A helical minibinder for a DUF3284 protein

A glutamate sits on one strand of the DUF3284 domain-containing protein from Lacticaseibacillus, a conspicuous acid in a site rich in aromatic, aliphatic and basic side chains. This site was the target of an 89-residue minibinder with three helices. All structures were computed, and every change in binding reflects a model's assessment of the predicted interface rather than a measurement.

Target: MPLKPMTYTTTLHTPLEATYATVYAQQLKYFQHFDPAITALGSGVAVDSEMRTKVQQAEVPTHVEVLEVVDNAVIATKVSYSQGEIITRYEFAQAPDGTKLTYSEQNSFTKNRLTTNFWLVGWVYTFMYKHNLKRRMQAIEQLTQAAGH

Starting binder: HKTIEERKELALFSKDLLEPIDFRLQQINQFARIALSDNPELVKKIVKENDIMLEGFEQMLKEIVESDLTIEEVADKYGKIINEALDKQ

Computed backbone of the complex, before any changes:
Amino acid sequence: MPLKPMTYTTTLHTPLEATYATVYAQQLKYFQHFDPAITALGSGVAVDSEMRTKVQQAEVPTHVEVLEVVDNAVIATKVSYSQGEIITRYEFAQAPDGTKLTYSEQNSFTKNRLTTNFWLVGWVYTFMYKHNLKRRMQAIEQLTQAAGH
Amino acid sequence: HKTIEERKELALFSKDLLEPIDFRLQQINQFARIALSDNPELVKKIVKENDIMLEGFEQMLKEIVESDLTIEEVADKYGKIINEALDKQ
Repeated sequence: MPLKPMTYTTTLHTPLEATYATVYAQQLKYFQHFDPAITALGSGVAVDSEMRTKVQQAEVPTHVEVLEVVDNAVIATKVSYSQGEIITRYEFAQAPDGTKLTYSEQNSFTKNRLTTNFWLVGWVYTFMYKHNLKRRMQAIEQLTQAAGH
Repeated sequence: HKTIEERKELALFSKDLLEPIDFRLQQINQFARIALSDNPELVKKIVKENDIMLEGFEQMLKEIVESDLTIEEVADKYGKIINEALDKQ
């Protein structure tokens, strides 16, 4: 049973095409780090990496795959690892004063216990994650502005 | 009062929650270090906030296991602690 998706919507004060290009470039740079032969993102583009966790100090094999790219509209990816999957989705829409960016994240676990019990601390997790999302969205805006947009 | 068996179940619950959160926050840190490598001050800020959140969440789960407080009481306490720590950044 997957966790309820977390959705965060904000308006960035940058043009839609420029905002999308910033996020696309970040994703492309990430994939190219692990496979320099990748020149564009599209459904099925994937890389493998290893993640070292901080508290558990575990080496976790990680698979990252592009699920969907729609120019100036959608970028969606999936991260797969031993405990489950994380699906992220950026949606871009025109707003009167910039770009309406909708970000969603859905965590699925391979163990039913993890999925069921996550709700017990869910509001703290959601609160922490909203600070993380705010910081990341501010970074998108700042980098888009620095590129002259 | 929590029983010995209840503490064992909470310890299992806590471990099962901590691992995916630790993973996700470190994956976000890895993404930032790679994708935002041209902006080291921005990377430092993102990583620092994620580490504060992870440490706070770890301490919250530890107290859920070790204290006689309810999960809701501990979560409320640590929600405030983490928020204050993030606001000081």

The binder's first helix ran across the site, placing Arg24 against that glutamate, the target's Glu105. All mutations were made in the binder, and each mutant was compared with its parent, the best design up to that point.

The mutant p.Ile21Val, p.Gln30Phe, p.Leu36Met left predicted affinity essentially unchanged and was set aside. Phe30 gave up hydrogen bonds to the target's Tyr30 and Glu50 backbone but added packing on Phe34, perhaps an even trade. Val21 lost the target's Phe118, and Met36 shifted from the target's Gln26 to Leu143.

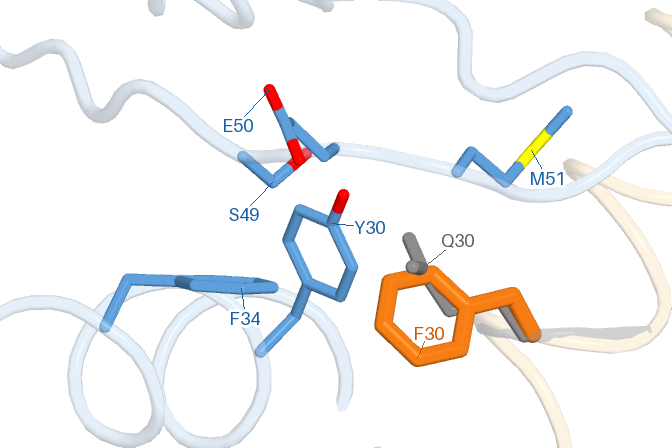
Close-up of p.Gln30Phe with target Tyr30, Phe34, Glu50 and Met51, showing the old side chain in gray, the new one in orange and target residues in blue. Dashes in these pictures mark polar contacts in a single prediction; only those that persist from model to model count as bonds in the text.

With p.Ile46Trp and p.Asp76Phe, the binder was far less likely to bind, by the model. The original residues only grazed the target's Arg135 and Trp123. The mutant could not be placed with confidence, so contacts offered no explanation.

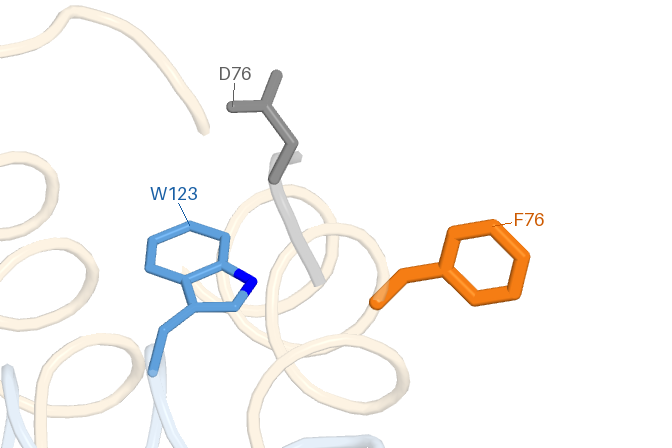
The p.Asp76Phe site beside target Trp123, with the mutant laid onto the parent's pose.

Combining p.Gln26Glu with p.Glu49His had a neutral predicted effect, and the parent stayed. Glu26 still met the target's Thr53 and Lys54, though not Met51. His49 exchanged a salt bridge to the target's Arg135 for packing on His131, Asn132 and Arg135, suggesting that this bridge was replaceable.

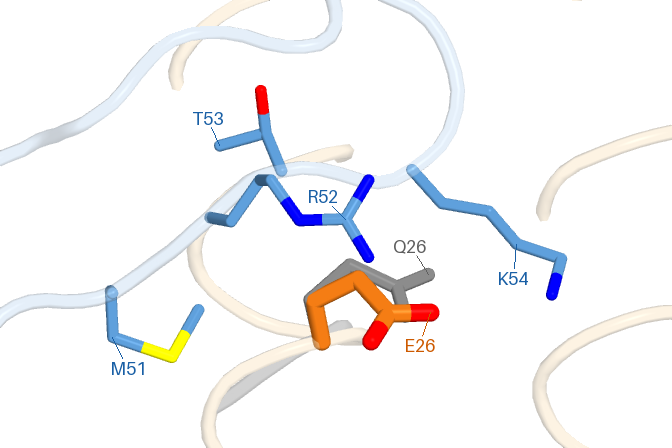
The p.Gln26Glu site with target Met51, Thr53 and Lys54.

The mutant p.Asn50Leu, p.Met53Val, p.Ala75Pro came out ahead in the prediction and became the parent. Leu50 and Val53 both largely withdrew from the target's Asn132, while Pro75, in the third helix, added the target's Trp119 to an existing contact with Trp123. Proline rings pack well against aromatic faces, a plausible benefit, although no mutation was tested alone.

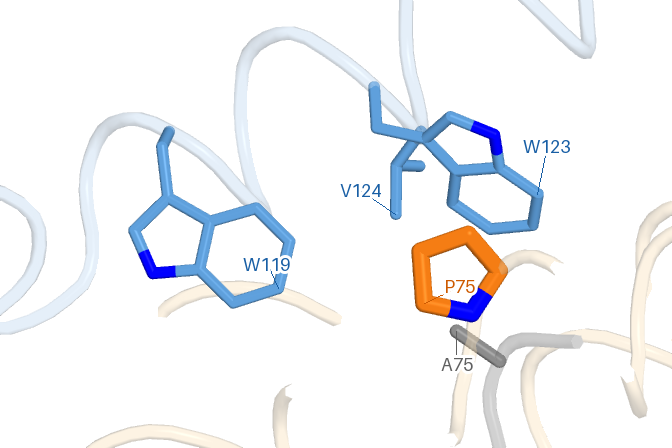
The p.Ala75Pro site with target Trp119, Trp123 and Val124.

After p.Glu9Pro, p.Asp16Thr and p.Glu19Asn, predicted affinity was much lower. The three acids had formed salt bridges with the target's Lys111 and Arg113, and all of these vanished. Losing charge complementarity with this basic patch probably hurt, and proline may also have strained the first helix.

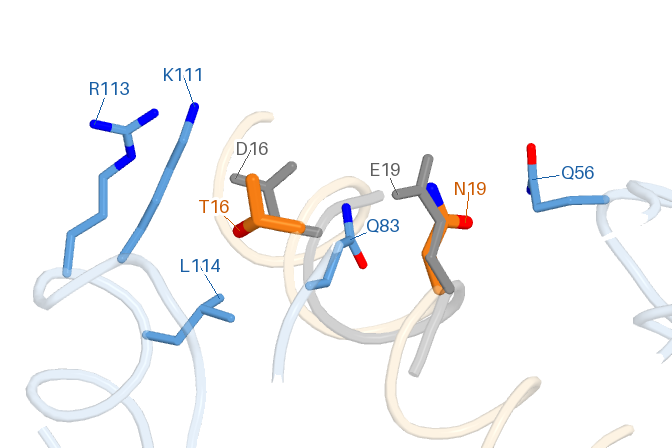
The p.Glu19Asn and p.Asp16Thr sites with target Gln56, Lys111, Arg113 and Leu114.

For p.Leu17Met with p.Arg24Gln, the modelled interface deteriorated. Met17 traded the target's Val121 for Leu120. Arg24 had made a salt bridge to the target's Glu105 and packed on Met128 and Tyr129. Gln24 hydrogen-bonded to Glu105 and Tyr125 but lost that packing, so it may have filled the space less well.

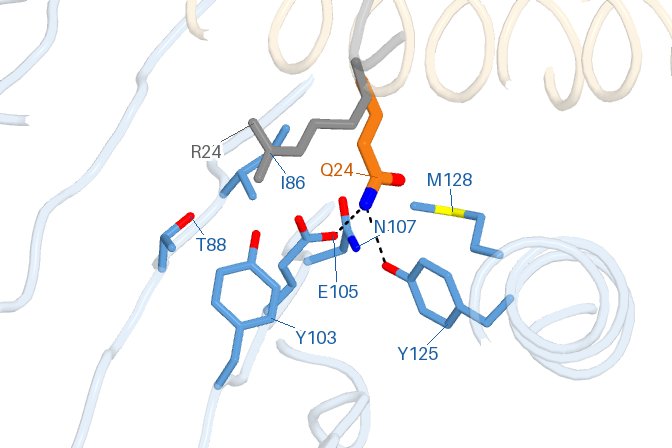
The p.Arg24Gln site with target Ile86, Glu105, Tyr125 and Met128.

The predicted effect of p.Glu9Gln, p.Glu58Ser and p.Ile82Glu was strongly negative. Their respective contacts with the target's Arg113, Val55 and Phe127 all lapsed. Placing a carboxylate where isoleucine had covered an aromatic ring was a likely contributor.

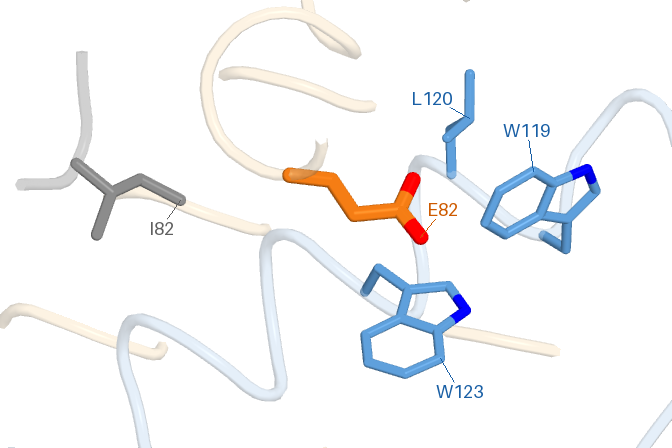
The p.Ile82Glu site with target Trp119, Leu120 and Trp123, the parent laid onto the mutant's pose.

The mutant p.Asp22Ser, p.Lys45Asp, p.Asn83Asp fell behind in the prediction. Asp22 had accepted hydrogen bonds from the backbone of the target's Lys54, Val55 and Gln56, whereas Ser22 retained only the Lys54 bond. Asp45 gained a salt bridge to the target's Arg135, and Asp83 a hydrogen bond to His131, but these apparently could not offset a looser hold on the loop.

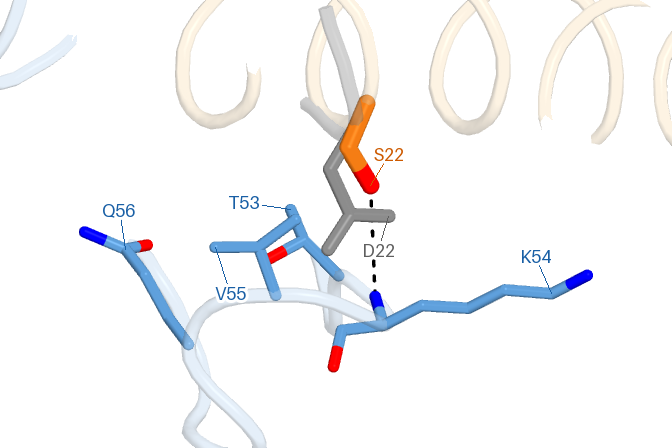
The p.Asp22Ser site with target Lys54, Val55 and Gln56.

Predicted affinity was also lower with p.Phe13Arg and p.Glu58Phe. Phe13 had lain against the target's Arg113, Leu114, Asn117 and Val121, while Arg13 merely hydrogen-bonded to Thr116. Phe58 still touched the target's Val55, which pointed to lost nonpolar packing at position 13 as the likelier cause.

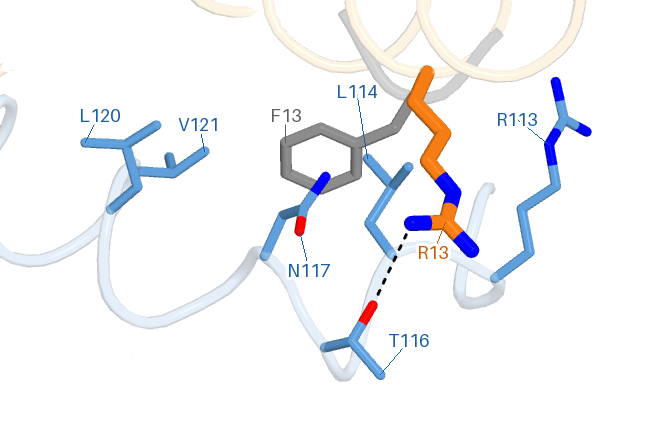
The p.Phe13Arg site with target Arg113, Leu114, Thr116, Asn117 and Val121.

With p.Glu19Val, p.Leu42Met and p.Phe57His, the modelled interface deteriorated sharply. Phe57 had spanned the target's Trp123, Val124, Phe127 and Met128; the smaller, polar histidine reached only Met128. Val19 lost a hydrogen bond to the target's Gln83 and a salt bridge to Lys111. Met42 picked up the target's Leu143, evidently too little compensation.

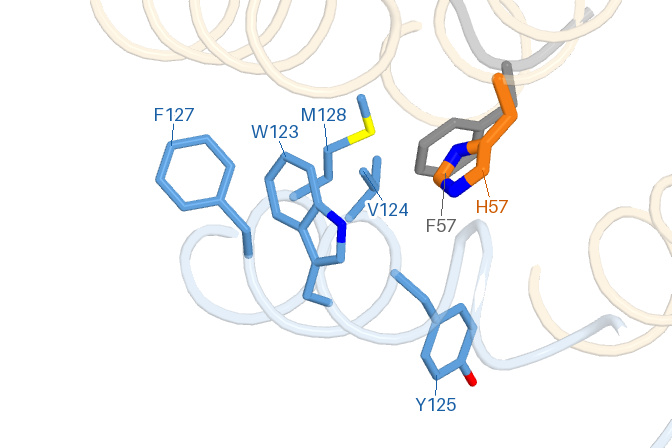
The p.Phe57His site with target Trp123, Val124, Phe127 and Met128.

The pair p.Leu18Ile and p.Arg24Tyr raised predicted affinity and was carried forward as the parent. Ile18 packed on the target's Val55 as leucine had. Tyr24 replaced the Glu105 salt bridge with a hydrogen bond, packed on the target's Asn107, Tyr125 and Met128, and removed a positive charge near Arg136. Glutamine had also offered that hydrogen bond and neutrality, so the ring's packing may have made the difference, though a contribution from Ile18 could not be excluded.

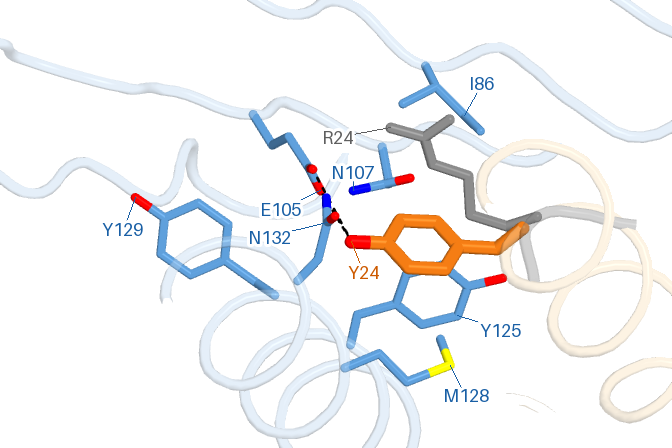
The p.Arg24Tyr site with target Glu105, Asn107, Tyr125 and Met128.

The mutant p.Phe13Tyr, p.Leu86Met came out far behind in the prediction. Tyr13 hydrogen-bonded to the backbone of the target's Asn117 but left Leu120 and Val121, while Met86 preserved the contact with His131. The hydroxyl may have drawn the ring off its nonpolar seat.

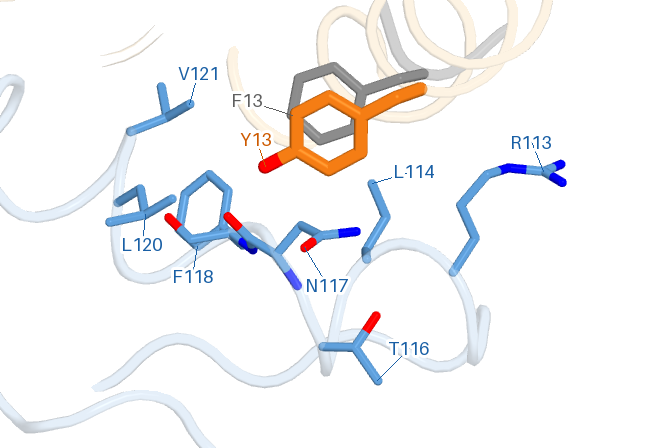
The p.Phe13Tyr site with target Asn117, Leu120 and Val121.

Introducing p.Gln27Met and p.Phe31Gln made little predicted difference, and the parent was retained. Met27 exchanged a hydrogen bond to the target's Tyr30 for packing on Ile86. Gln31 lost packing on the target's Gln26 and Gln27 but hydrogen-bonded to Arg136. The opposite exchanges may have balanced.

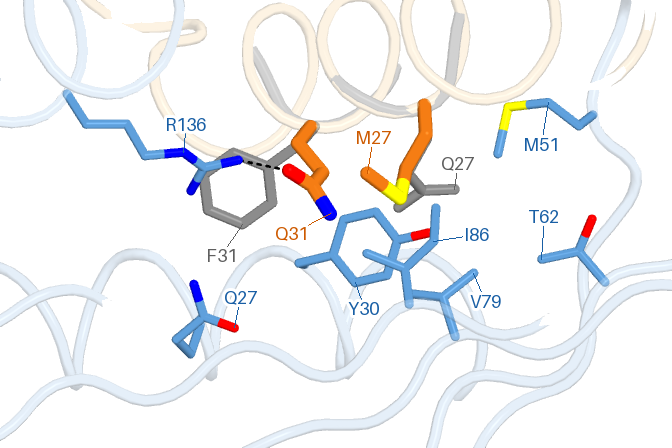
The p.Gln27Met and p.Phe31Gln sites with target Tyr30, Met51, Ile86 and Arg136.

By the model, p.Ile34Val with p.Asp38Pro made binding much less likely. The shorter Val34 no longer reached the target's Phe34, and Pro38 forfeited the salt bridge to Lys29. Together they probably loosened the end of the first helix and the following loop.

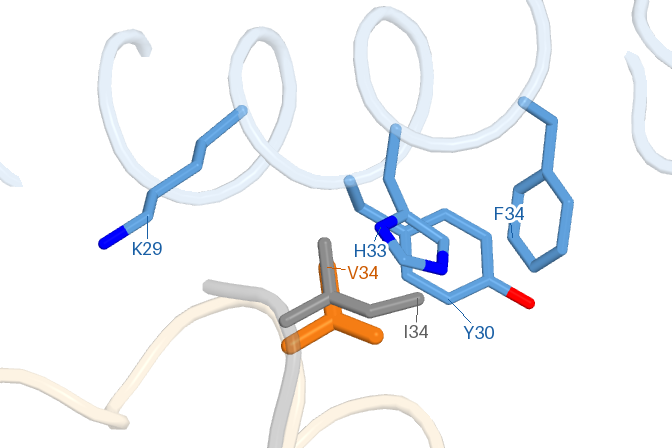
The p.Ile34Val site with target Lys29, Tyr30, His33 and Phe34.

For p.Phe13Val and p.Phe57Pro, the predicted effect was large and negative. Val13 lost the target's Leu114, Leu120 and Val121, and Pro57 kept only Met128. Both aromatic contacts with the target's hydrophobic helix were gone, and proline may have distorted the binder's second helix as well.

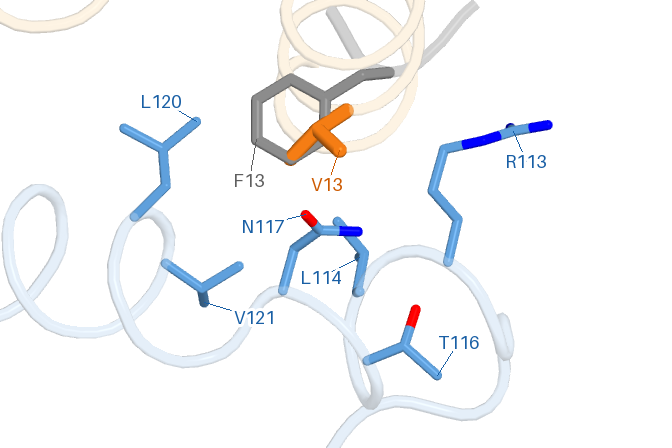
The p.Phe13Val site with target Leu114, Asn117, Leu120 and Val121.

Predicted affinity fell steeply with p.Pro20Asn, p.Tyr24Pro and p.Pro75Phe. Asn20 stayed on the target's Phe109 but lost a backbone hydrogen bond to Tyr125, and Phe75 traded the target's Trp123 for Leu120. Pro24 touched only the target's Ile86, consistent with a need there for a long side chain that reaches Glu105 and Met128.

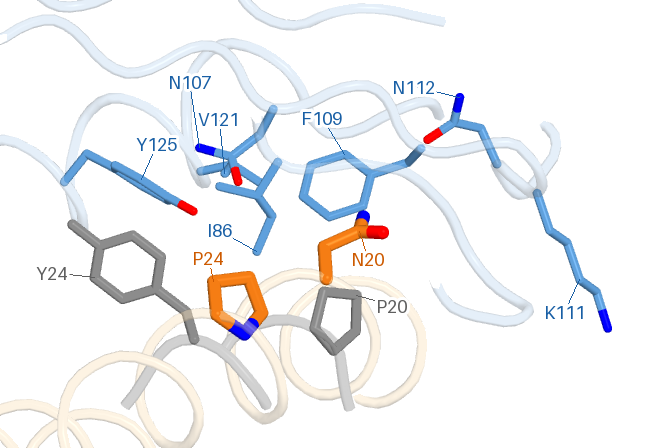
The p.Tyr24Pro and p.Pro20Asn sites with target Ile86, Asn107, Phe109 and Tyr125.

The modelled interface deteriorated greatly with p.Asp16Lys, p.Glu19Phe and p.Leu36Trp. Phe19 added packing on the target's Thr53, Val60 and Tyr81 but lost its hydrogen bond to Gln83, and Trp36 reached Arg136. Lys16 abolished the salt bridges to the target's Lys111 and Arg113, a charge reversal that probably outweighed the extra packing.

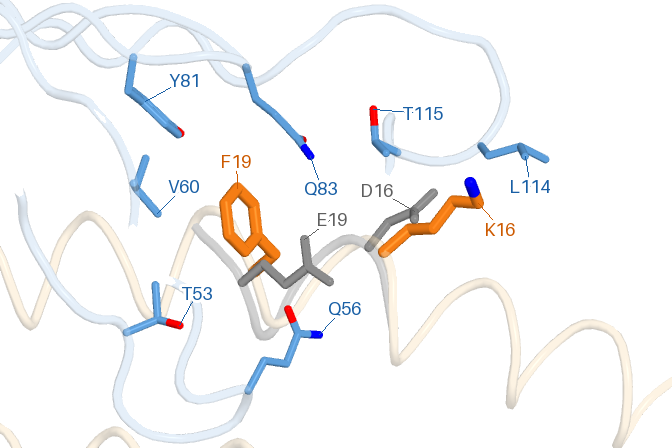
The p.Glu19Phe and p.Asp16Lys sites with target Gln56, Tyr81, Gln83 and Leu114.

The mutant p.Phe23Thr, p.Lys45Ile, p.Glu49Phe was less likely to bind, by the model. Phe23 had covered the target's strands at Met51, Val60, Thr62, Val79, Tyr81 and Ile86, but threonine touched Tyr81 alone. Ile45 scarcely met the target's Arg135, and Phe49 lost polar links to His131 and Arg135. Since histidine had been tolerated at position 49, the uncovered strands seemed the likelier problem.

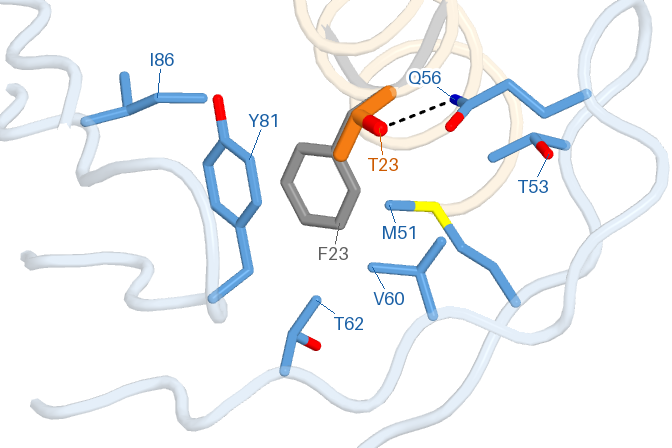
The p.Phe23Thr site with target Met51, Val60, Thr62, Tyr81 and Ile86.

With p.Asp51Asn and p.Leu86Lys, the binder came out far behind in the prediction. Asn51 still touched the target's Lys54 but without a salt bridge, and Lys86 moved from the target's His131 to Thr126. Both mutations made the binder more positive, which may have suited this basic surface poorly.

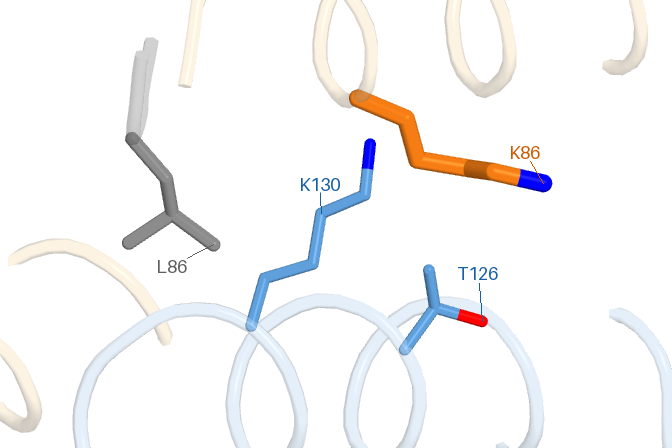
The p.Leu86Lys site with target Thr126 and Lys130, the parent laid onto the mutant's pose.

The best design carried p.Leu18Ile, p.Arg24Tyr, p.Asn50Leu, p.Met53Val and p.Ala75Pro. Its interface was confidently modelled, and it came out far ahead of the starting binder in the prediction.

Final binder: HKTIEERKELALFSKDLIEPIDFYLQQINQFARIALSDNPELVKKIVKELDIVLEGFEQMLKEIVESDLTIEEVPDKYGKIINEALDKQ

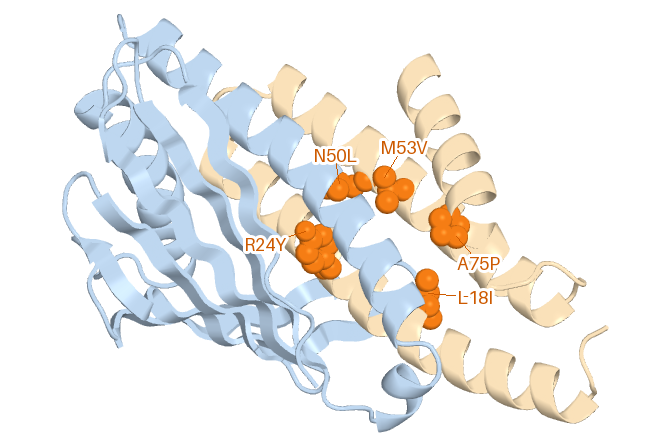
The final complex, with the target in pale blue, the binder in pale orange and side chains that differ from the start as orange spheres.

Although the mutations came in groups, the predictions favored a consistent pattern. On the binder, they favored phenylalanine at 13 and 57 against the target's hydrophobic helix and at 23 on its strands, with isoleucine at 34 and 82 and proline at 75 meeting target aromatics. Position 24 did best with tyrosine, which both packed and hydrogen-bonded to the target's Glu105. Acids were preferred at binder positions 16, 19, 22, 38 and 51, facing the target's Lys111 and Arg113, Gln83, loop backbone, Lys29 and Lys54, respectively. Binder positions 26, 27, 30 and 31 appeared more permissive. The predictions argued against shrinking the nonpolar anchors or making them polar, removing or reversing those acids, and putting proline at binder position 24 or 57.